# Designing a nanobody against Hymenobacter TonB

The target is the energy transducer TonB from Hymenobacter.

Target sequence: MKNFTQFLLLMTGLLLGASRLQAQDVVAGGTHAGGGAGLAPAAAVSPDSIYVNTDSRPAFAGGDAALTAYLRKNIHYPEAALRQQVSGRVYVSFVLDRTGRVTDAHVVRGPGYGLNDEALRLVWLMPNWQPALQQGQPVRTACTIPINFDTQR

Starting nanobody, numbered sequentially along the chain: QVQLQESGGGLVQAGGSLRLSCAASGTISNIVYMGWYRQAPGKERELVAGILSGGNTFYADSVKGRFTISRDNAKNTVYLQMNSLKPEDTAVYYCAVAMRDSYDPLGIKQYWGQGTQVTVSS

Computed backbone of the complex, before any changes:
Amino acid sequence: MKNFTQFLLLMTGLLLGASRLQAQDVVAGGTHAGGGAGLAPAAAVSPDSIYVNTDSRPAFAGGDAALTAYLRKNIHYPEAALRQQVSGRVYVSFVLDRTGRVTDAHVVRGPGYGLNDEALRLVWLMPNWQPALQQGQPVRTACTIPINFDTQR
Amino acid sequence: QVQLQESGGGLVQAGGSLRLSCAASGTISNIVYMGWYRQAPGKERELVAGILSGGNTFYADSVKGRFTISRDNAKNTVYLQMNSLKPEDTAVYYCAVAMRDSYDPLGIKQYWGQGTQVTVSS
Repeated sequence: MKNFTQFLLLMTGLLLGASRLQAQDVVAGGTHAGGGAGLAPAAAVSPDSIYVNTDSRPAFAGGDAALTAYLRKNIHYPEAALRQQVSGRVYVSFVLDRTGRVTDAHVVRGPGYGLNDEALRLVWLMPNWQPALQQGQPVRTACTIPINFDTQR
Repeated sequence: QVQLQESGGGLVQAGGSLRLSCAASGTISNIVYMGWYRQAPGKERELVAGILSGGNTFYADSVKGRFTISRDNAKNTVYLQMNSLKPEDTAVYYCAVAMRDSYDPLGIKQYWGQGTQVTVSS
């Protein structure tokens, strides 16, 4: 078996069978340079790693209600999407750095018609989030959020 | 109040280069973004490139590798270096500056320049 997918399955199986120490430092949604197991959790908080699962999740300042208010207040519905009555969700993936600032944003999928670019604008213009914490230390974390566009609203 | 002064547009042959600039003046506070949009005739204004107050940049896919955005913080000026221009880049280019509202941290005020024409002939 030579495929990357098969190699990854063997690595995952080995970790589950061998130590069962916290290896959750390698996660599907983010890019993780090491890809390794969490064999040294307290000493292994790496400033360069991107985490997906953390002890304390990142949060938009003011919570989900504030995030909703931010989106409603700042959405500029694209004219092309209005003309063709395009509604839908744009999924934007991004990294929050150790200060809660958005970095590395990109669209995972969306309907187009300008909606993808508007979603990126909204994400890039967000105020700093409360950063993720791992063992009490701020860490970089990968996030993906849906941004809903509805022509009836 | 904020005033945006754009310059650097014009007519250029395909494969050529232009450099746009936009200087912001007036009551400048809490800039979170400076960047460029463009609007071709009969089309909606679309994002081209942006630079955040923290220095991170982003680009539309259609211009990656050809356009470079940069900023001079001392002059509150943003630049767009446009290389390898194509006829499809023909548009009015608008400077955009976003400032966080001083009284509502969830609010963003966006200011637009008057636009500068870029025409790329084949």

All structures and binding outcomes here come from computation, and none has been measured.

## CDR3 and the neighboring loops

The binder's Arg100, in CDR3, hydrogen-bonds to the backbone of target Leu125 and rests against target Pro127. Does leucine in place of Arg100 make a better binder?

Result: No, it is predicted to make a worse one. No reliable binding pose emerges. Leucine's side chain cannot donate a hydrogen bond, which may explain the loss.

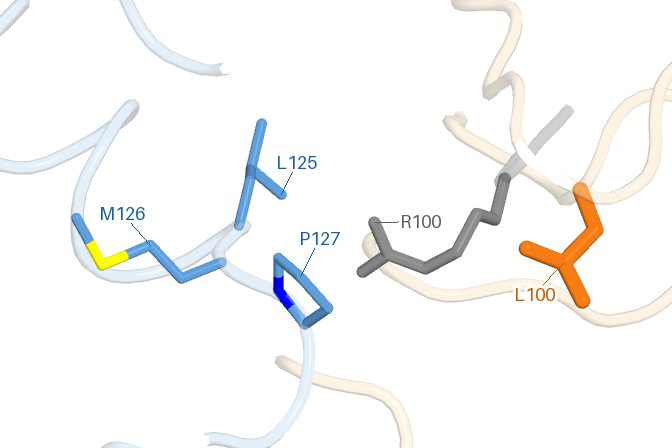
Leucine in place of Arg100, laid onto the earlier pose near target Leu125, Met126 and Pro127, with the old side chain gray, the new one orange and target residues blue. In every panel, a dashed line is a polar contact in that particular model; the text goes by what most predictions agree on, which may be fewer bonds.

Would serine in place of that same Arg100 hurt binding?

Result: Yes, it is predicted to hurt, and the pose is again uncertain. Serine can donate a hydrogen bond but is probably too short to reach the target backbone.

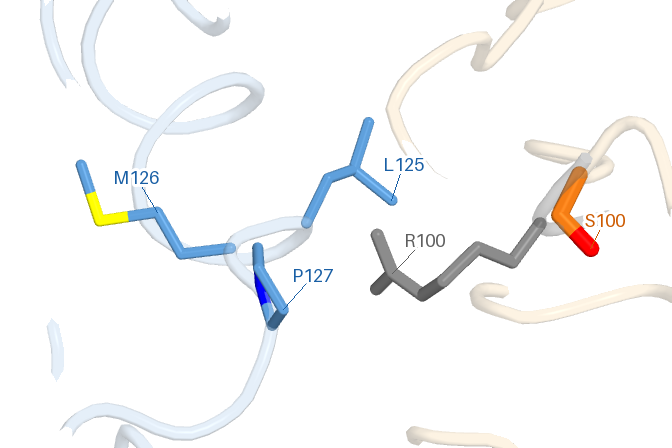
Serine in place of Arg100, with target Leu125, Met126 and Pro127.

The binder's Val32, in CDR1, grazes target Leu125. Its Leu106, in CDR3, packs against target Phe60 and Ala66 and makes a backbone hydrogen bond to Asn74. Would aspartate in place of Val32, with alanine in place of Leu106, tighten or loosen the grip?

Result: Loosen it, by prediction, leaving no dependable pose. A charge beside a nonpolar residue or the shrunken side chain at 106 could be responsible.

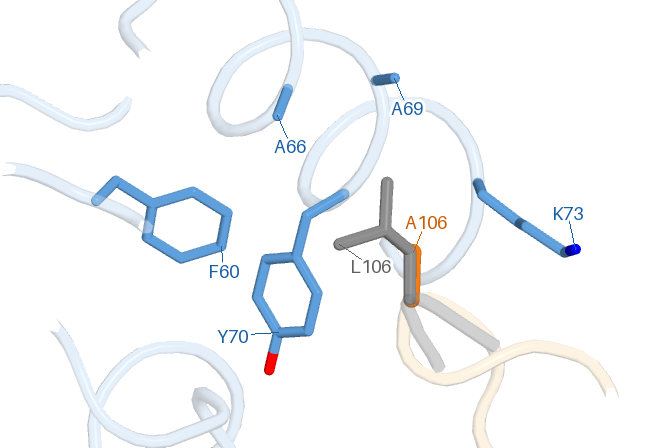
Alanine in place of Leu106, with target Phe60, Ala66, Ala69, Tyr70 and Lys73.

The binder's Phe58, in CDR2, lies against target Trp124. How does a variant with asparagine in place of Phe58 and isoleucine in place of Leu106 compare with the working design, still the starting sequence?

Result: Its predicted affinity falls short, and its pose is unresolved. It gives up an aromatic ring and shifts a side-chain branch, and either might spoil the fit.

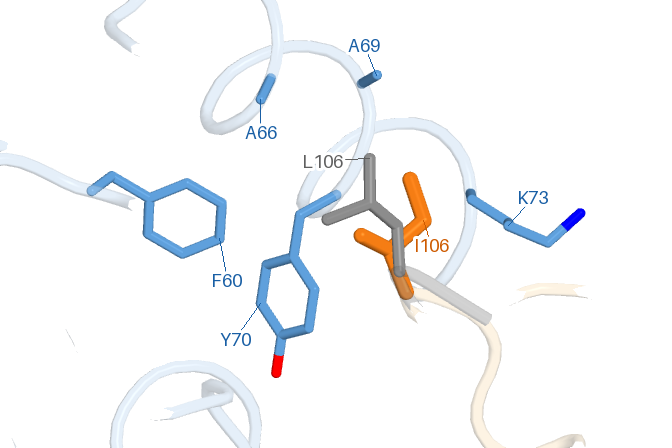
Isoleucine in place of Leu106, with target Phe60, Ala66, Ala69, Tyr70 and Lys73.

Is valine in place of Arg100, the binder's link to target Leu125 and Pro127, enhancing, neutral or detrimental?

Result: Detrimental in the model, with no trustworthy pose. Together, the three replacements suggest that this position needs both reach and a hydrogen-bond donor.

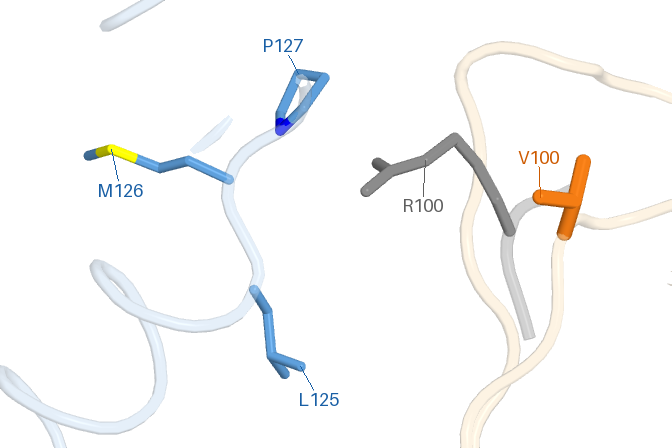
Valine in place of Arg100, laid onto the earlier pose near target Leu125, Met126 and Pro127.

## CDR2 and the base of CDR3

Neither Ile31 in CDR1 nor Gly54 in CDR2 touches the target steadily. What should we expect from leucine in place of Ile31 and tyrosine in place of Gly54?

Result: Binding likely improves, and this variant becomes the working design. Leu31 makes no steady contact, while Tyr54 packs on target Arg101 and hydrogen-bonds to the backbone of target Val102. That points to the tyrosine, although the pair is tested together.

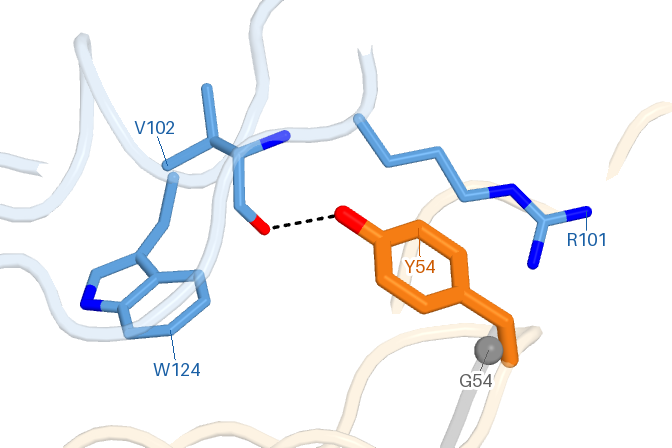
Tyrosine in place of Gly54, with target Arg101, Val102 and Trp124.

In CDR2, Thr57 brushes target Trp124 and Tyr59 brushes target Leu120. Do tyrosine in place of Thr57 and methionine in place of Tyr59 make a better binder?

Result: No, predicted binding is about the same, so neither is kept. Tyr57 only skims target Trp124 and Met59 has no steady partner, suggesting that both are peripheral.

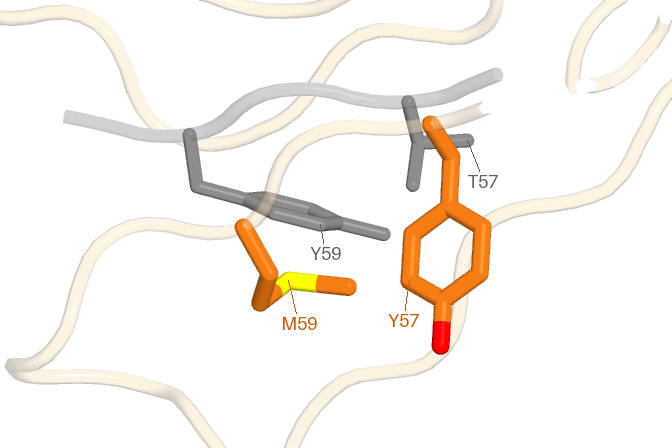
Tyrosine in place of Thr57 and methionine in place of Tyr59, with no target residue close enough to draw.

In CDR3, Ile108 packs on target Asn74 and Leu125, with a backbone hydrogen bond to Asn74. The binder's Gln110 now only grazes target His76 and Arg121. Would leucine in place of Ile108 and tyrosine in place of Gln110 hurt binding?

Result: No, they are expected to help, and both join the working design. Leu108 keeps the packing but loses the hydrogen bond. Tyr110 rests on target His76 and hydrogen-bonds to Arg121, while framework residues Leu47 and Asp61 engage target Asp117. The gain may be spread among these contacts.

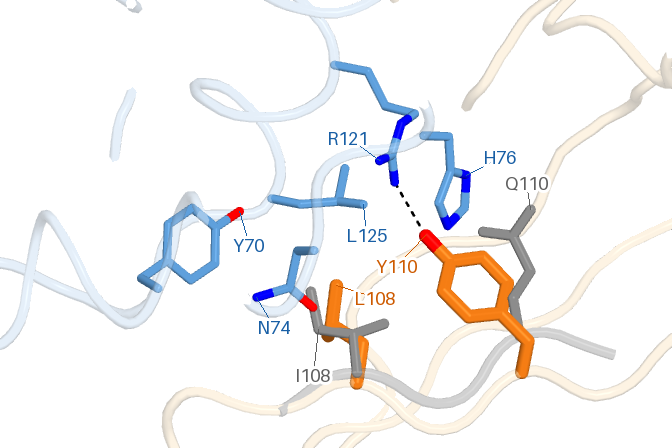
Leucine in place of Ile108 and tyrosine in place of Gln110, with target Tyr70, Asn74, His76, Arg121 and Leu125.

Would asparagine in place of Tyr54, which engages target Arg101 and Val102, tighten or loosen the grip?

Result: Loosen it, the model predicts. Asn54 hardly reaches target Arg101, and the hydrogen bond to Val102 is gone. This isolates the tyrosine's value, which probably lies in a broad ring carrying a hydroxyl at its tip.

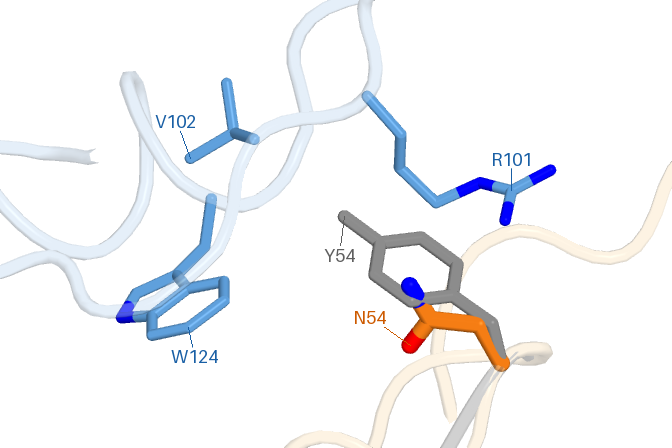
Asparagine in place of Tyr54, with target Arg101, Val102 and Trp124.

## Around the target's Trp124

The binder's Leu52, in CDR2, packs against target Trp124. How does arginine in place of Leu52 compare with the working design?

Result: It far outperforms it in predicted affinity and is carried forward. Arg52 packs on target Trp124 and Leu125 and hydrogen-bonds to the backbones of Trp124 and Met126. The binder's Tyr33 and Leu47 also settle against that tryptophan. Arginine probably suits this spot because its stem preserves nonpolar contact while its tip reaches backbone carbonyls.

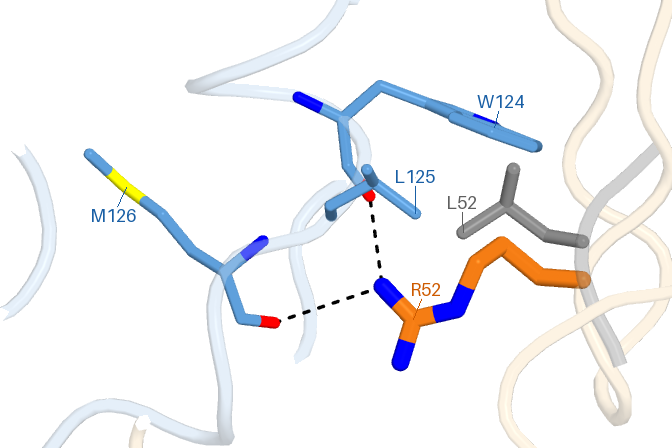
Arginine in place of Leu52, with target Trp124, Leu125 and Met126.

The binder's Tyr54 holds target Arg101 and Val102, and its Phe58 now spans target Leu120, Arg121 and Trp124. Is glycine in place of Tyr54, with leucine in place of Phe58, enhancing, neutral or detrimental?

Result: Strongly detrimental, as modelled. Gly54 scarcely meets target Arg101, Leu58 loses target Arg121, and the binder's Arg52 now lies near the like-charged Arg101. Losing two rings plausibly thins the interface, though their shares cannot be separated.

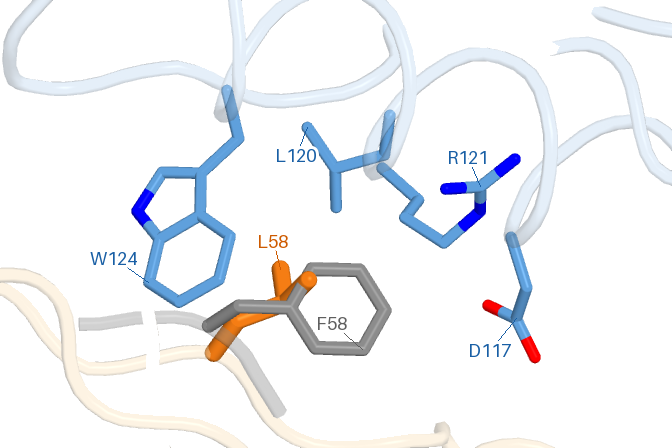
Leucine in place of Phe58, with target Asp117, Leu120, Arg121 and Trp124.

The binder's Tyr54 and Arg100 bond to the target backbone at Val102 and Leu125, respectively. What should we expect from arginine in place of Tyr54 and serine in place of Arg100?

Result: Binding is likely much impaired. Arg54 hydrogen-bonds to target Asn128 but puts a positive charge against target Arg101, and Ser100 has no steady contact. Repulsion may compound the loss already seen with serine alone.

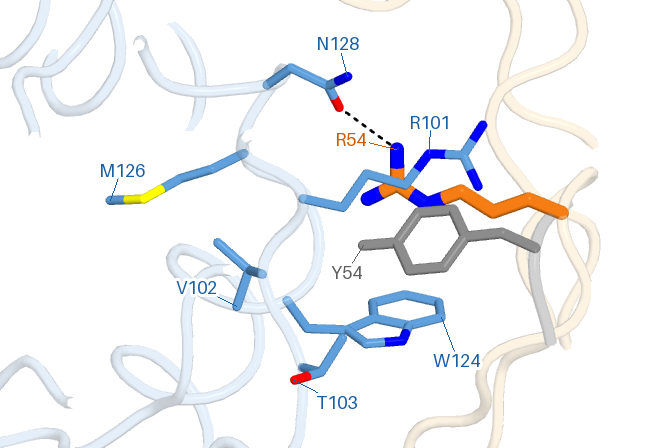
Arginine in place of Tyr54, with target Arg101, Val102, Thr103, Trp124, Met126 and Asn128.

The binder's Arg52 bonds to target Trp124 and Met126, while Gly107 in CDR3 skims target Lys73 and Asn74. Do lysine in place of Arg52 and tryptophan in place of Gly107 make a better binder?

Result: No, the prediction is for a far worse one. Lys52 keeps target Trp124 but loses Leu125 and Met126, and Trp107 packs on target Lys73. Lysine may lack the breadth to bridge two carbonyls, or tryptophan may strain the loop.

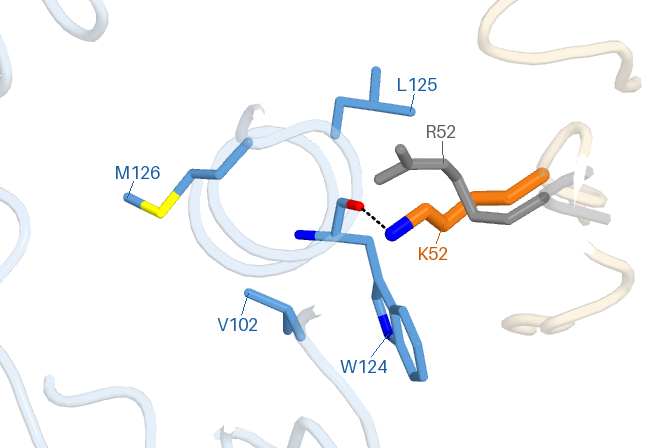
Lysine in place of Arg52, with target Val102, Trp124, Leu125 and Met126.

## The target helix around Tyr70

The binder's Leu106 now packs on target Phe60, Ala69, Tyr70 and Lys73, while its Tyr110 only brushes target Arg121 and Leu125. Would asparagine in place of Leu106 and leucine in place of Tyr110 hurt binding?

Result: No, likely no real effect, and the working design stays. Asn106 retains packing on target Tyr70 and the backbone hydrogen bond to Asn74, while Leu110 has no steady contact. The contacts do not explain why losing so much packing costs so little.

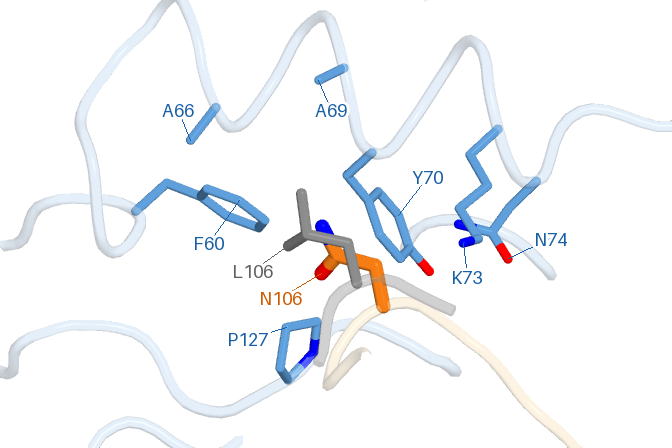
Asparagine in place of Leu106, with target Phe60, Ala66, Ala69, Tyr70, Lys73, Asn74 and Pro127.

Ile51 in CDR2 barely meets target Trp124. Would methionine in place of Ile51, with threonine in place of the helix-facing Leu106, tighten or loosen the grip?

Result: Loosen it, by prediction. Met51 remains marginal. Thr106 keeps target Tyr70 and Asn74 and hydrogen-bonds to Lys73, but loses leucine's other packing. Shape may matter more than polarity at 106, since asparagine branches where leucine does, unlike alanine, isoleucine or threonine. Each came with a second mutation, however, so this is tentative.

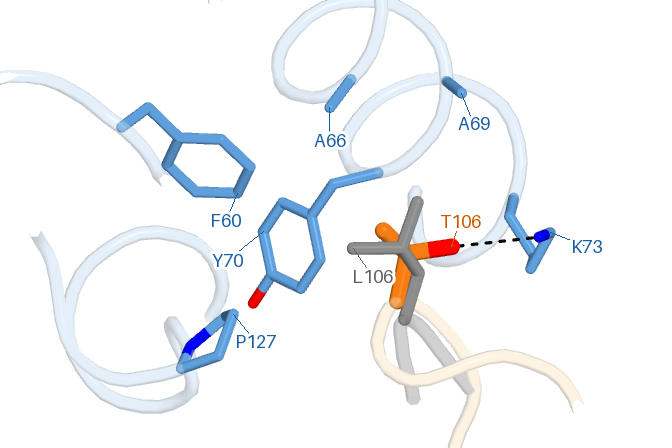
Threonine in place of Leu106, with target Phe60, Ala66, Ala69, Tyr70, Lys73 and Pro127.

## CDR1 and CDR2 beside the target's Trp124

The binder's Tyr33, in CDR1, packs on target Trp124 and Leu125. How does arginine in place of Tyr33 compare with the working design?

Result: It falls far short in predicted affinity, with no convincing pose. A flexible, charged side chain is probably a poor substitute for a ring on this nonpolar patch.

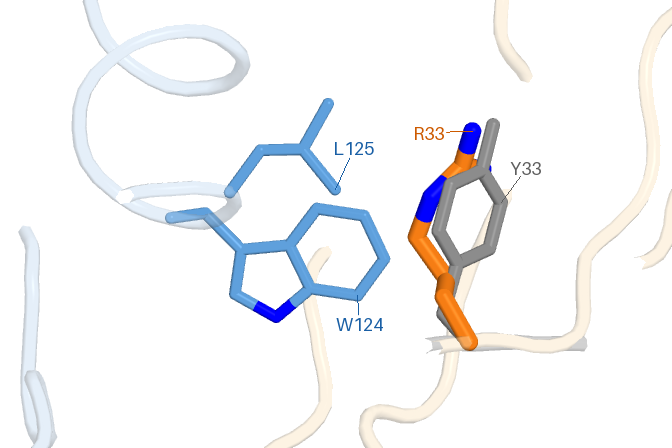
Arginine in place of Tyr33, laid onto the earlier pose near target Trp124 and Leu125.

Is glutamine in place of Thr57, which just grazes target Trp124, enhancing, neutral or detrimental?

Result: Neutral in the model, so it is not kept. Gln57 makes the same glancing contact, consistent with a position that contributes little.

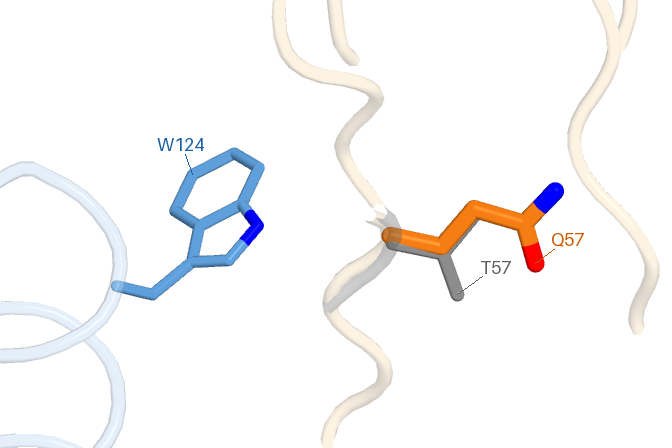
Glutamine in place of Thr57, with target Trp124.

## What this target wants

The best design carries leucine in place of Ile31, arginine in place of Leu52, tyrosine in place of Gly54, leucine in place of Ile108 and tyrosine in place of Gln110. It is predicted to bind far better than the start, with a confidently modelled interface.

Final sequence: QVQLQESGGGLVQAGGSLRLSCAASGTISNLVYMGWYRQAPGKERELVAGIRSYGNTFYADSVKGRFTISRDNAKNTVYLQMNSLKPEDTAVYYCAVAMRDSYDPLGLKYYWGQGTQVTVSS

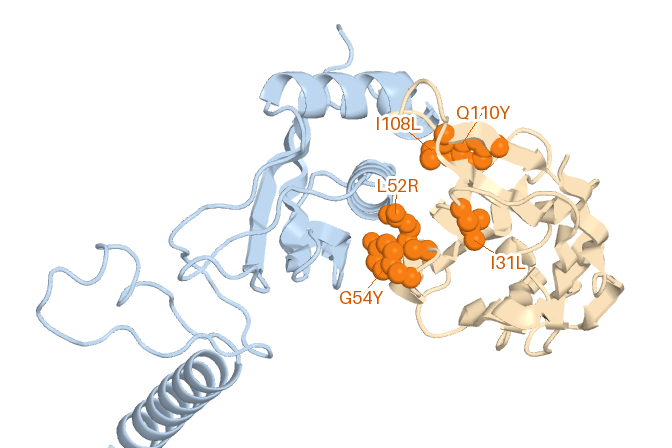
The final complex, with the target pale blue, the binder pale orange and side chains that differ from the start as orange spheres.

The predictions favor a binder that surrounds target Trp124 and Leu125, with aromatic rings at 33 and probably 58, supported by framework Leu47. They also favor long side chains that hydrogen-bond to the target backbone: Arg52 to Trp124 and Met126, Arg100 to Leu125, and Tyr54 to Val102. At the target helix, the binder's Leu106 supplies packing and a backbone bond to Asn74, although asparagine appears tolerable there. The binder's Asp104 forms a salt bridge with target Lys73, but is never varied.

Binder positions 57, 59 and 110 look more forgiving. The predictions argue against shortening Arg100, shrinking Tyr54 or replacing Tyr33 with arginine. On the weaker evidence of paired mutations, they also discourage lysine at 52, a positive charge at 54 facing target Arg101, and alanine, isoleucine or threonine at 106.